User: The target is an SRPBCC family protein from a Gammaproteobacteria bacterium.

Target sequence: MAKASVVNEFEVDPNLLWGKVKQFNNMHEHLPSMITSCELQGTGQGAKRICGTENGPILETLQLLDDANMTLEYSIDNEDAPMPVSNYLGTVSVKKLADQQAEFTWSAVFEPKGMPEAEVVAMLEGAFNALQASLVESV

Starting minibinder: SILEILEKALESSKDYSPEMRELIERLKRAAEEVIENGGLGENGEERIKELEERLRENKDYNIFTKGLIKDIIRLIKRKSQ

Here is the predicted structure of the unmutated complex.
């Protein structure tokens, strides 16, 4: 089981950042070249997110939503997802360091598929850094 | 800083060919020209568009990698506004 993880600190209100993260939507606004559409079915824990790409959909489930710890976990559900991973479980969390200072963590565990592990880790960490930056700017 | 994190995201893959690294560097510099001038010049936008076309025409990298690069450059450019 491989792991990718990024941790960064931002000058941002942690509760506002968590408010954006927990919506579990709008991926096409943050990475519009990679993700062409995003539909959310349901709200909160158990919600399903359908992300369209040029090469087919990525079907995701919000497996855990923990507001008290500002943490969520999500899975990729379809075997034919156009991602070089299988058995993927992602974790996103925000930690309050101060009123305007947050620690933002984005990580995943997975099995590499069709690509060397180191390349998959690098790709995911690049995407996680970009997503963090985009989400923080949206606050 | 957000810009430093975006630059780190651009450098995440170790597999970039010299040609791809040059293209990424030129894209980054074009986006930074917008930041340094306090606004987007007509020349800067046209240069980014031209370089993104070269990126799209590249046959050695998958759509996911090329899309990620484009998205990061867009975020760098937006930071200048």
């Amino acid at each position: 089981m491989a792991k990718a993880s990024v941790v960064n600190e931002f000058e941002v209100d942690p509760n506002l950042l968590w408010g954006k993260v927990k919506q579990f939507n709008n991926m096409h606004e943050h990475l519009p070249s990679m993700i062409t559409s995003c539909e959310l079915q349901g709200t909160g824990q158990g919600a399903k997110r359908i992300c369209g790409t040029e090469n087919g959909p990525i079907l995701e489930t919000l497996q855990l939503l923990d507001d008290a710890n500002m943490t969520l976990e999500y899975s990729i559900d379809n075997e034919d997802a156009p991602m070089p991973v299988s058995n993927y479980l992602g974790t996103v969390s925000v930690k309050k360091l101060a009123d305007q200072q947050a620690e933002f963590t984005w990580s995943a565990v997975f099995e590499p598929k069709g690509m060397p592990e180191a390349e998959v880790v690098a790709m995911l960490e690049g995407a996680f850094n970009a997503l963090q930056a985009s989400l923080v700017e949206s606050v | 800083s957000i810009l430093e994190i975006l630059e780190k995201a651009l450098e995440s893959s170790k597999d970039y060919s010299p040609e791809m690294r040059e293209l990424i560097e030129r894209l980054k510099r074009a986006a930074e020209e917008v930041i340094e001038n306090g606004g987007l010049g007509e020349n800067g936008e046209e240069r980014i568009k031209e370089l993104e076309e070269r990126l799209r025409e590249n046959k050695d990298y998958n759509i996911f990698t090329k899309g990620l690069i484009k998205d990061i450059i867009r975020l760098i450019k937006r930071k200048s506004q």

Reply: All structures and effects on binding here are computed predictions, not measurements.

User: What does I5T/G67L do to the binder?

Reply: It is predicted to be neutral, so the starting design remains the reference. On the binder's first helix, Thr5 keeps the old isoleucine's contacts with target Phe10 and Asn129, trading Asn8 for Ala133. On the fourth helix, Leu67 rests against target Ser33 and Met34, which glycine only grazed. Binder Ile63 meanwhile leaves target Glu54, and the changes bring no net gain.

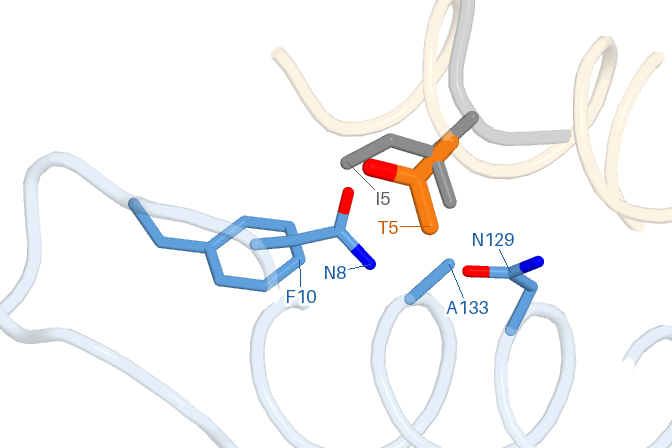
I5T beside target Asn8, Phe10, Asn129 and Ala133, with the old side chain gray, the new one orange and target residues blue. Each close-up shows one of several predicted models, with close polar atoms joined by dashes; the text follows the consensus of the predictions, so the two can differ.

User: What about K28I/N62S/G67L?

Reply: This mutant falls far behind in the prediction, with no reliable binding pose. Binder Lys28 has no lasting target contact, and loop residue Asn62 only brushes target Met115. G67L was just tolerated, which casts suspicion on the other two, though the contacts don't explain the loss.

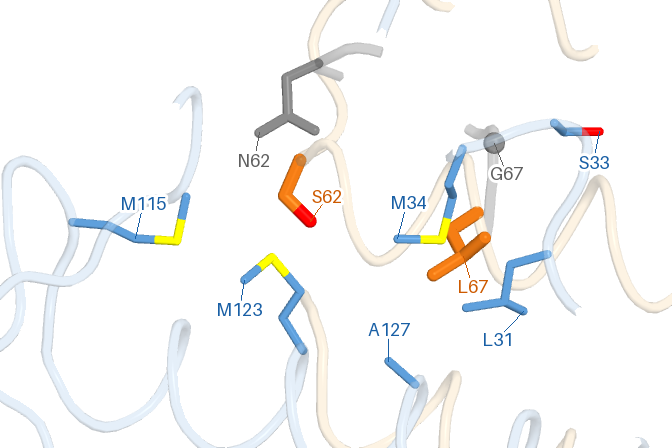
G67L and N62S overlaid on the reference pose, near target Ser33, Met34 and Met115.

User: And G67A/L68I/I72K?

Reply: It is predicted to be very harmful, leaving the binder's placement uncertain. Binder Leu68 normally lies against target Met34, Gly126 and Ala127. Isoleucine branches closer to the backbone and may fit that surface poorly, while Lys72 would bring a charge near target Ala130. Neither effect is isolated.

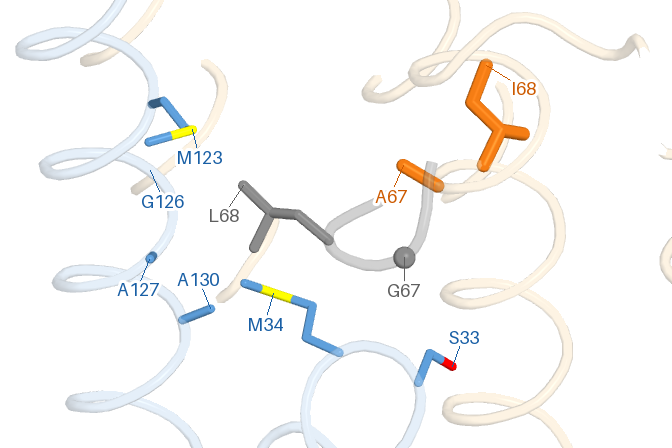
L68I and G67A on the reference pose, with target Met34, Gly126 and Ala127.

User: How does I5A/K8I/G67R fare?

Reply: It underperforms badly in silico, and no convincing complex forms. Alanine would shrink binder Ile5's contact with target Asn8, Phe10 and Asn129, and isoleucine cannot make Lys8's hydrogen bond to target Asn8. Arg67 may also crowd target Ser33 and Met34.

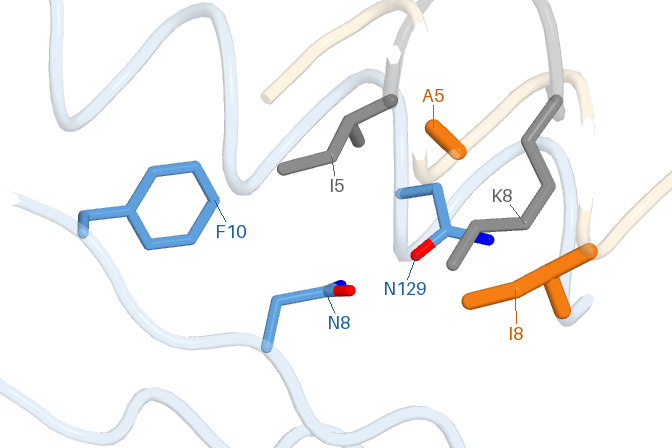
I5A and K8I near target Asn8, Phe10 and Asn129.

User: What happens with I5T/G41K/E57K/G67L?

Reply: It comes out ahead in the prediction and becomes the reference. Binder Thr5 again meets target Phe10, Asn129 and Ala133, and Leu67 meets Ser33 and Met34. Those two mutations were neutral by themselves, so the difference lies in adding G41K/E57K. Neither lysine holds a target contact, which suggests an indirect effect on the binder's fold or charge.

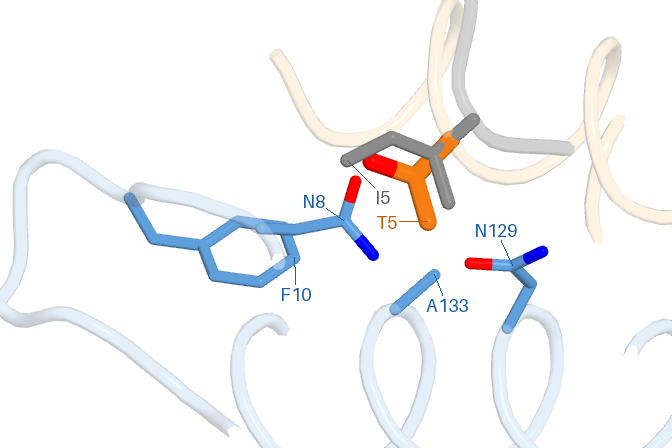
I5T among target Asn8, Phe10, Asn129 and Ala133.

User: What of F64E/L67V/L68H/L75M?

Reply: The mutant is far inferior by the score and has no dependable pose. In the reference, binder Phe64 covers target Pro82 and Met123, Leu68 reaches Met34 and Met123, and Leu67 and Leu75 extend the packing along the helix. Putting glutamate and histidine against this greasy patch is the likeliest problem, though all four change together.

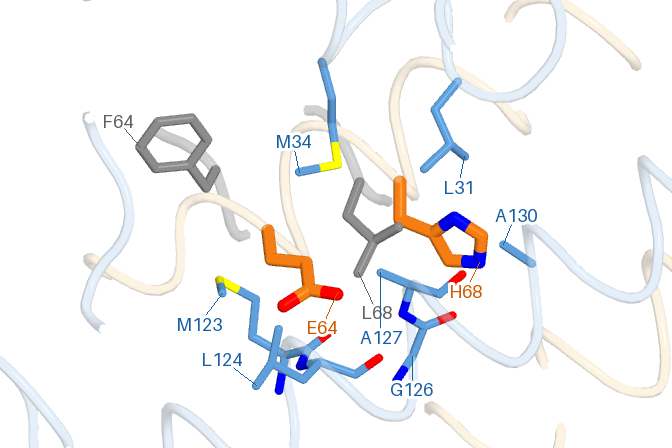
F64E and L68H placed on the reference pose, by target Met34, Met123 and Ala127.

User: And A9I/T65W/D71W?

Reply: It is predicted to be strongly deleterious, with no settled binding mode. Binder Asp71 hydrogen-bonds to the backbone of target Ser33 and Met34 and to the Ser33 side chain, a network tryptophan cannot reproduce. Binder Ala9 sits against target Gly126, Asn129 and Ala130, probably with little room for isoleucine. Trp65 adds further bulk near target Met123.

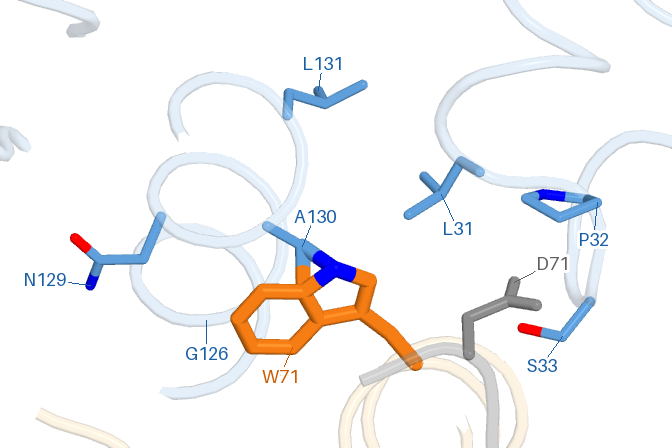
D71W beside target Leu31, Pro32 and Ser33.

User: How about S1Y/I63G/K70R/I72S?

Reply: It lands far behind in the prediction, without a trustworthy pose. All four original binder residues touch the target only lightly, so lost contacts explain little. Replacing Ile63 and Ile72 with glycine and serine may instead destabilize the binder's fourth helix.

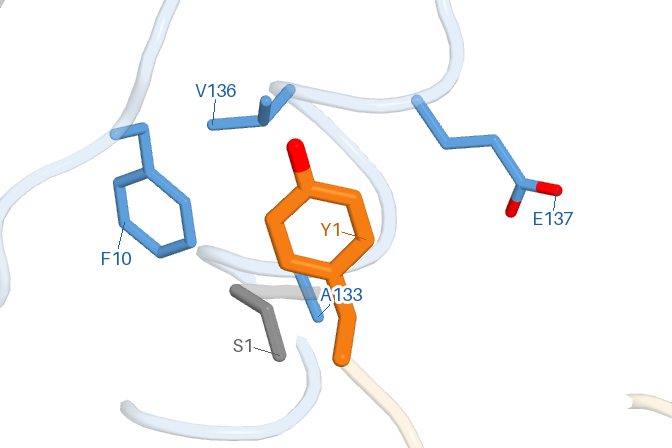
S1Y superimposed on the reference pose, near target Phe10, Val136 and Glu137.

User: What does R29E/V34I/K79Q do?

Reply: This one outperforms the reference in silico and replaces it. Binder Lys79 scarcely reached target Glu137, whereas the amide of Gln79 hydrogen-bonds to it. That bond plausibly helps, but binder Glu29 and Ile34, on the second helix and off the interface, may share the credit.

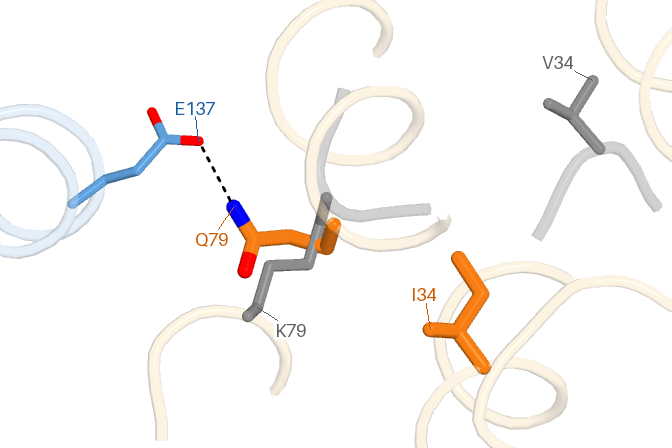
K79Q and V34I, with target Glu137.

User: And S12K/L67F?

Reply: The pair is predicted to be very harmful, and the pose becomes unreliable. Binder Ser12 touches target Ala122 and hydrogen-bonds to the backbone of Gly126, a close fit that may exclude lysine. Phenylalanine could likewise be too bulky where binder Leu67 meets target Ser33 and Met34.

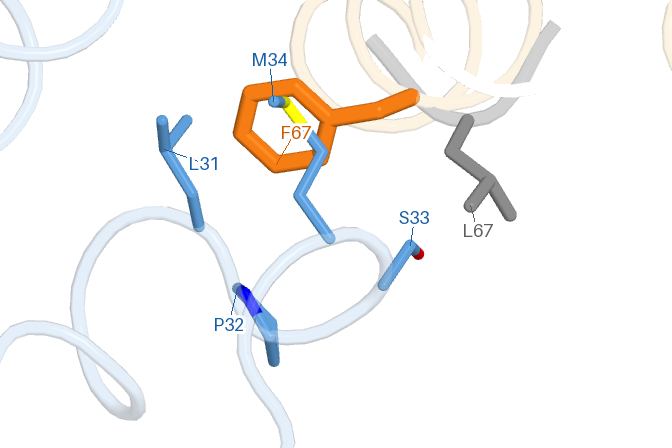
L67F on the reference pose, alongside target Pro32, Ser33 and Met34.

User: What about I2T/S12R/R74E?

Reply: It is much inferior by the score, with no clear docking position. Binder position 12 again receives a long, charged side chain. Threonine would also offer less nonpolar surface than Ile2 to target Val136 and Glu137, and R74E reverses the charge of a residue resting on target Pro32. Any of these could matter.

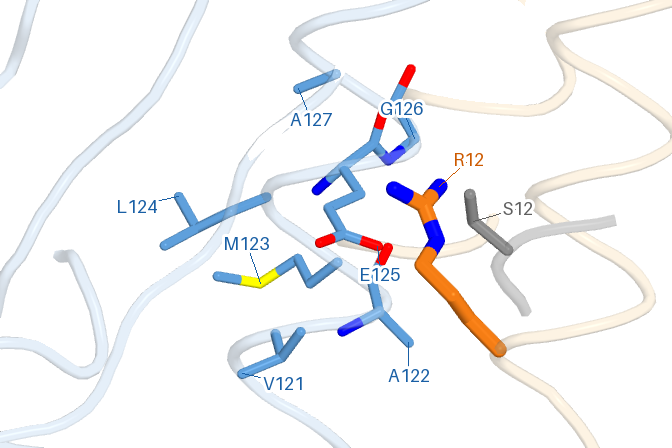
S12R overlaid on the reference pose, by target Ala122, Glu125 and Gly126.

User: How does Y16E/S80A fare?

Reply: It is predicted to be beneficial and is carried forward as the reference. Neither binder position has a persistent target contact before or after, although binder Thr5 now touches target Asn8. Alanine's preference for helices might steady the end of the fourth helix, but the contacts give no clear explanation.

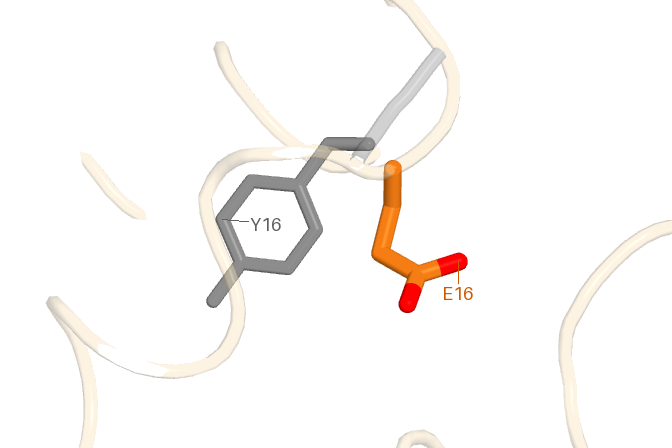
Y16E, with no target residue close enough to draw.

User: And L23I/K28I/I35K?

Reply: It is predicted to be harmless but no better, so the reference stays. All three positions lie on the binder's second helix and stay clear of the target, which fits the unchanged outcome.

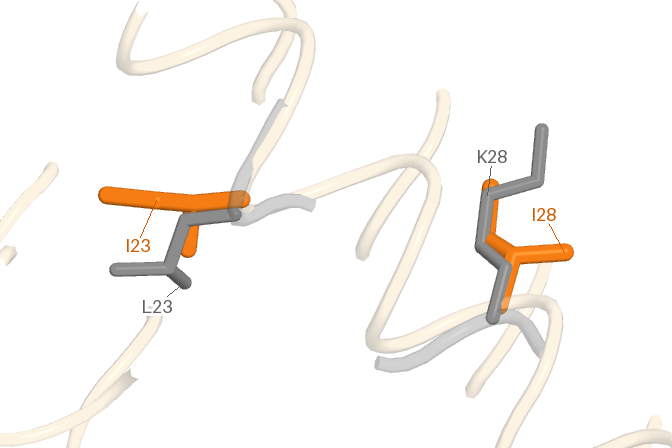
L23I and K28I, with no target residue near enough to show.

User: What happens with S13L/K28I?

Reply: It comes out about level in the prediction and is not kept. Binder Leu13 skims target Ala122 and Met123, which serine did not reach. Binder Ser12 gains hydrogen bonds to the target backbone, but Thr5 and Lys8 lose packing, perhaps cancelling the gain. With K28I tolerated again, N62S looks the likelier culprit in K28I/N62S/G67L, although the background differs.

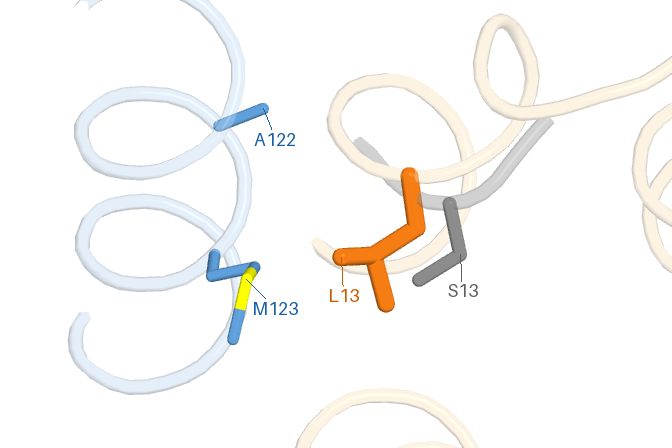
S13L next to target Ala122 and Met123.

User: What of S1A/F64M/D71K/L75M?

Reply: The mutant underperforms heavily in silico and finds no credible pose. Lysine cannot accept hydrogen bonds from the target's Ser33 and Met34 backbone as binder Asp71 does, making D71K the leading suspect. Flexible methionines also replace Phe64, against target Met34 and Met123, and Leu75, against target Ser134.

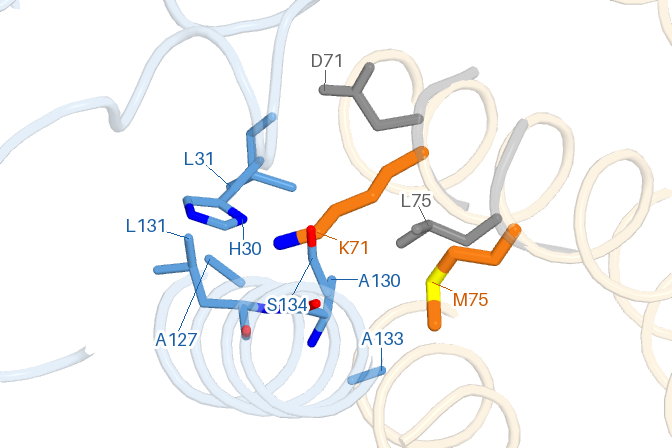
D71K and L75M laid on the reference pose, near target His30, Leu31 and Ser134.

User: And K8E/S12E/N58Q/L67A?

Reply: It is predicted to be strongly deleterious, although the binder still docks. Binder Glu8 keeps touching target Asn129 but loses lysine's hydrogen bonds to Asn8 and the Val7 backbone. Binder Glu12 sits close to target Glu125, where the like charges probably repel. Ala67 still meets target Ser33 and Met34, and Gln58 stays off the interface, so the glutamates seem the likelier cause.

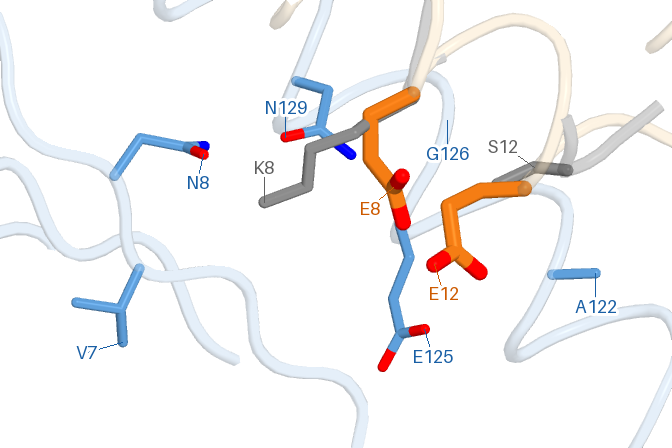
S12E and K8E with target Val7, Asn8, Glu125 and Asn129.

User: Which design is best overall?

Reply: The one carrying I5T/Y16E/R29E/V34I/G41K/E57K/G67L/K79Q/S80A, which is far superior to the start by the score and has a confidently predicted interface.

Final sequence: SILETLEKALESSKDESPEMRELIERLKEAAEEIIENGGLKENGEERIKELEERLRKNKDYNIFTKLLIKDIIRLIKRQAQ

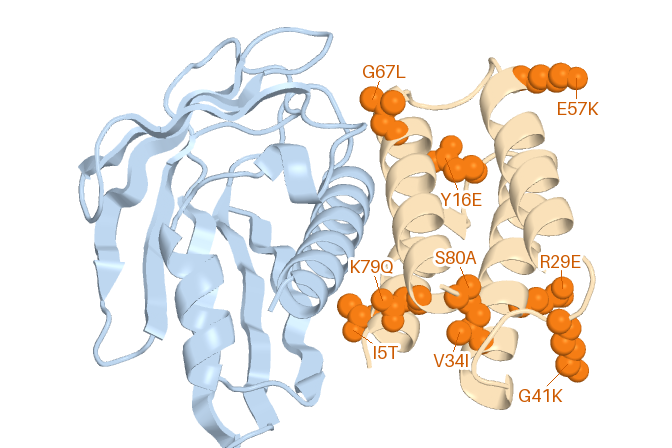
The final complex, with the target pale blue, the binder pale orange and side chains that differ from the start as orange spheres.

User: What does this target want from a binder?

Reply: The predictions favor two helices presenting well-fitted nonpolar side chains and a few polar anchors. On the binder's fourth helix, Phe64 and Leu68 cover the patch around target Met34, Met123 and Ala127, flanked by Leu67 and Leu75. Asp71 hydrogen-bonds to the target's Ser33 and Met34 loop, and Arg74 to the His30 backbone. Target Glu137 takes a salt bridge from Arg78 and a hydrogen bond from Gln79.

On the binder's first helix, they favor nonpolar Ile2 and Leu6 by target Ala133, threonine or isoleucine at 5, small residues at 9 and 12, and Lys8 donating hydrogen bonds to the target's Val7 and Asn8 strand.

They disfavor replacing binder Asp71, putting polar residues at 64 and 68, placing long charged ones at 12, and trimming Ile63 and Ile72. These cautions are inferred from combined mutations. Positions away from the target deserve attention too, since every predicted improvement includes changes there.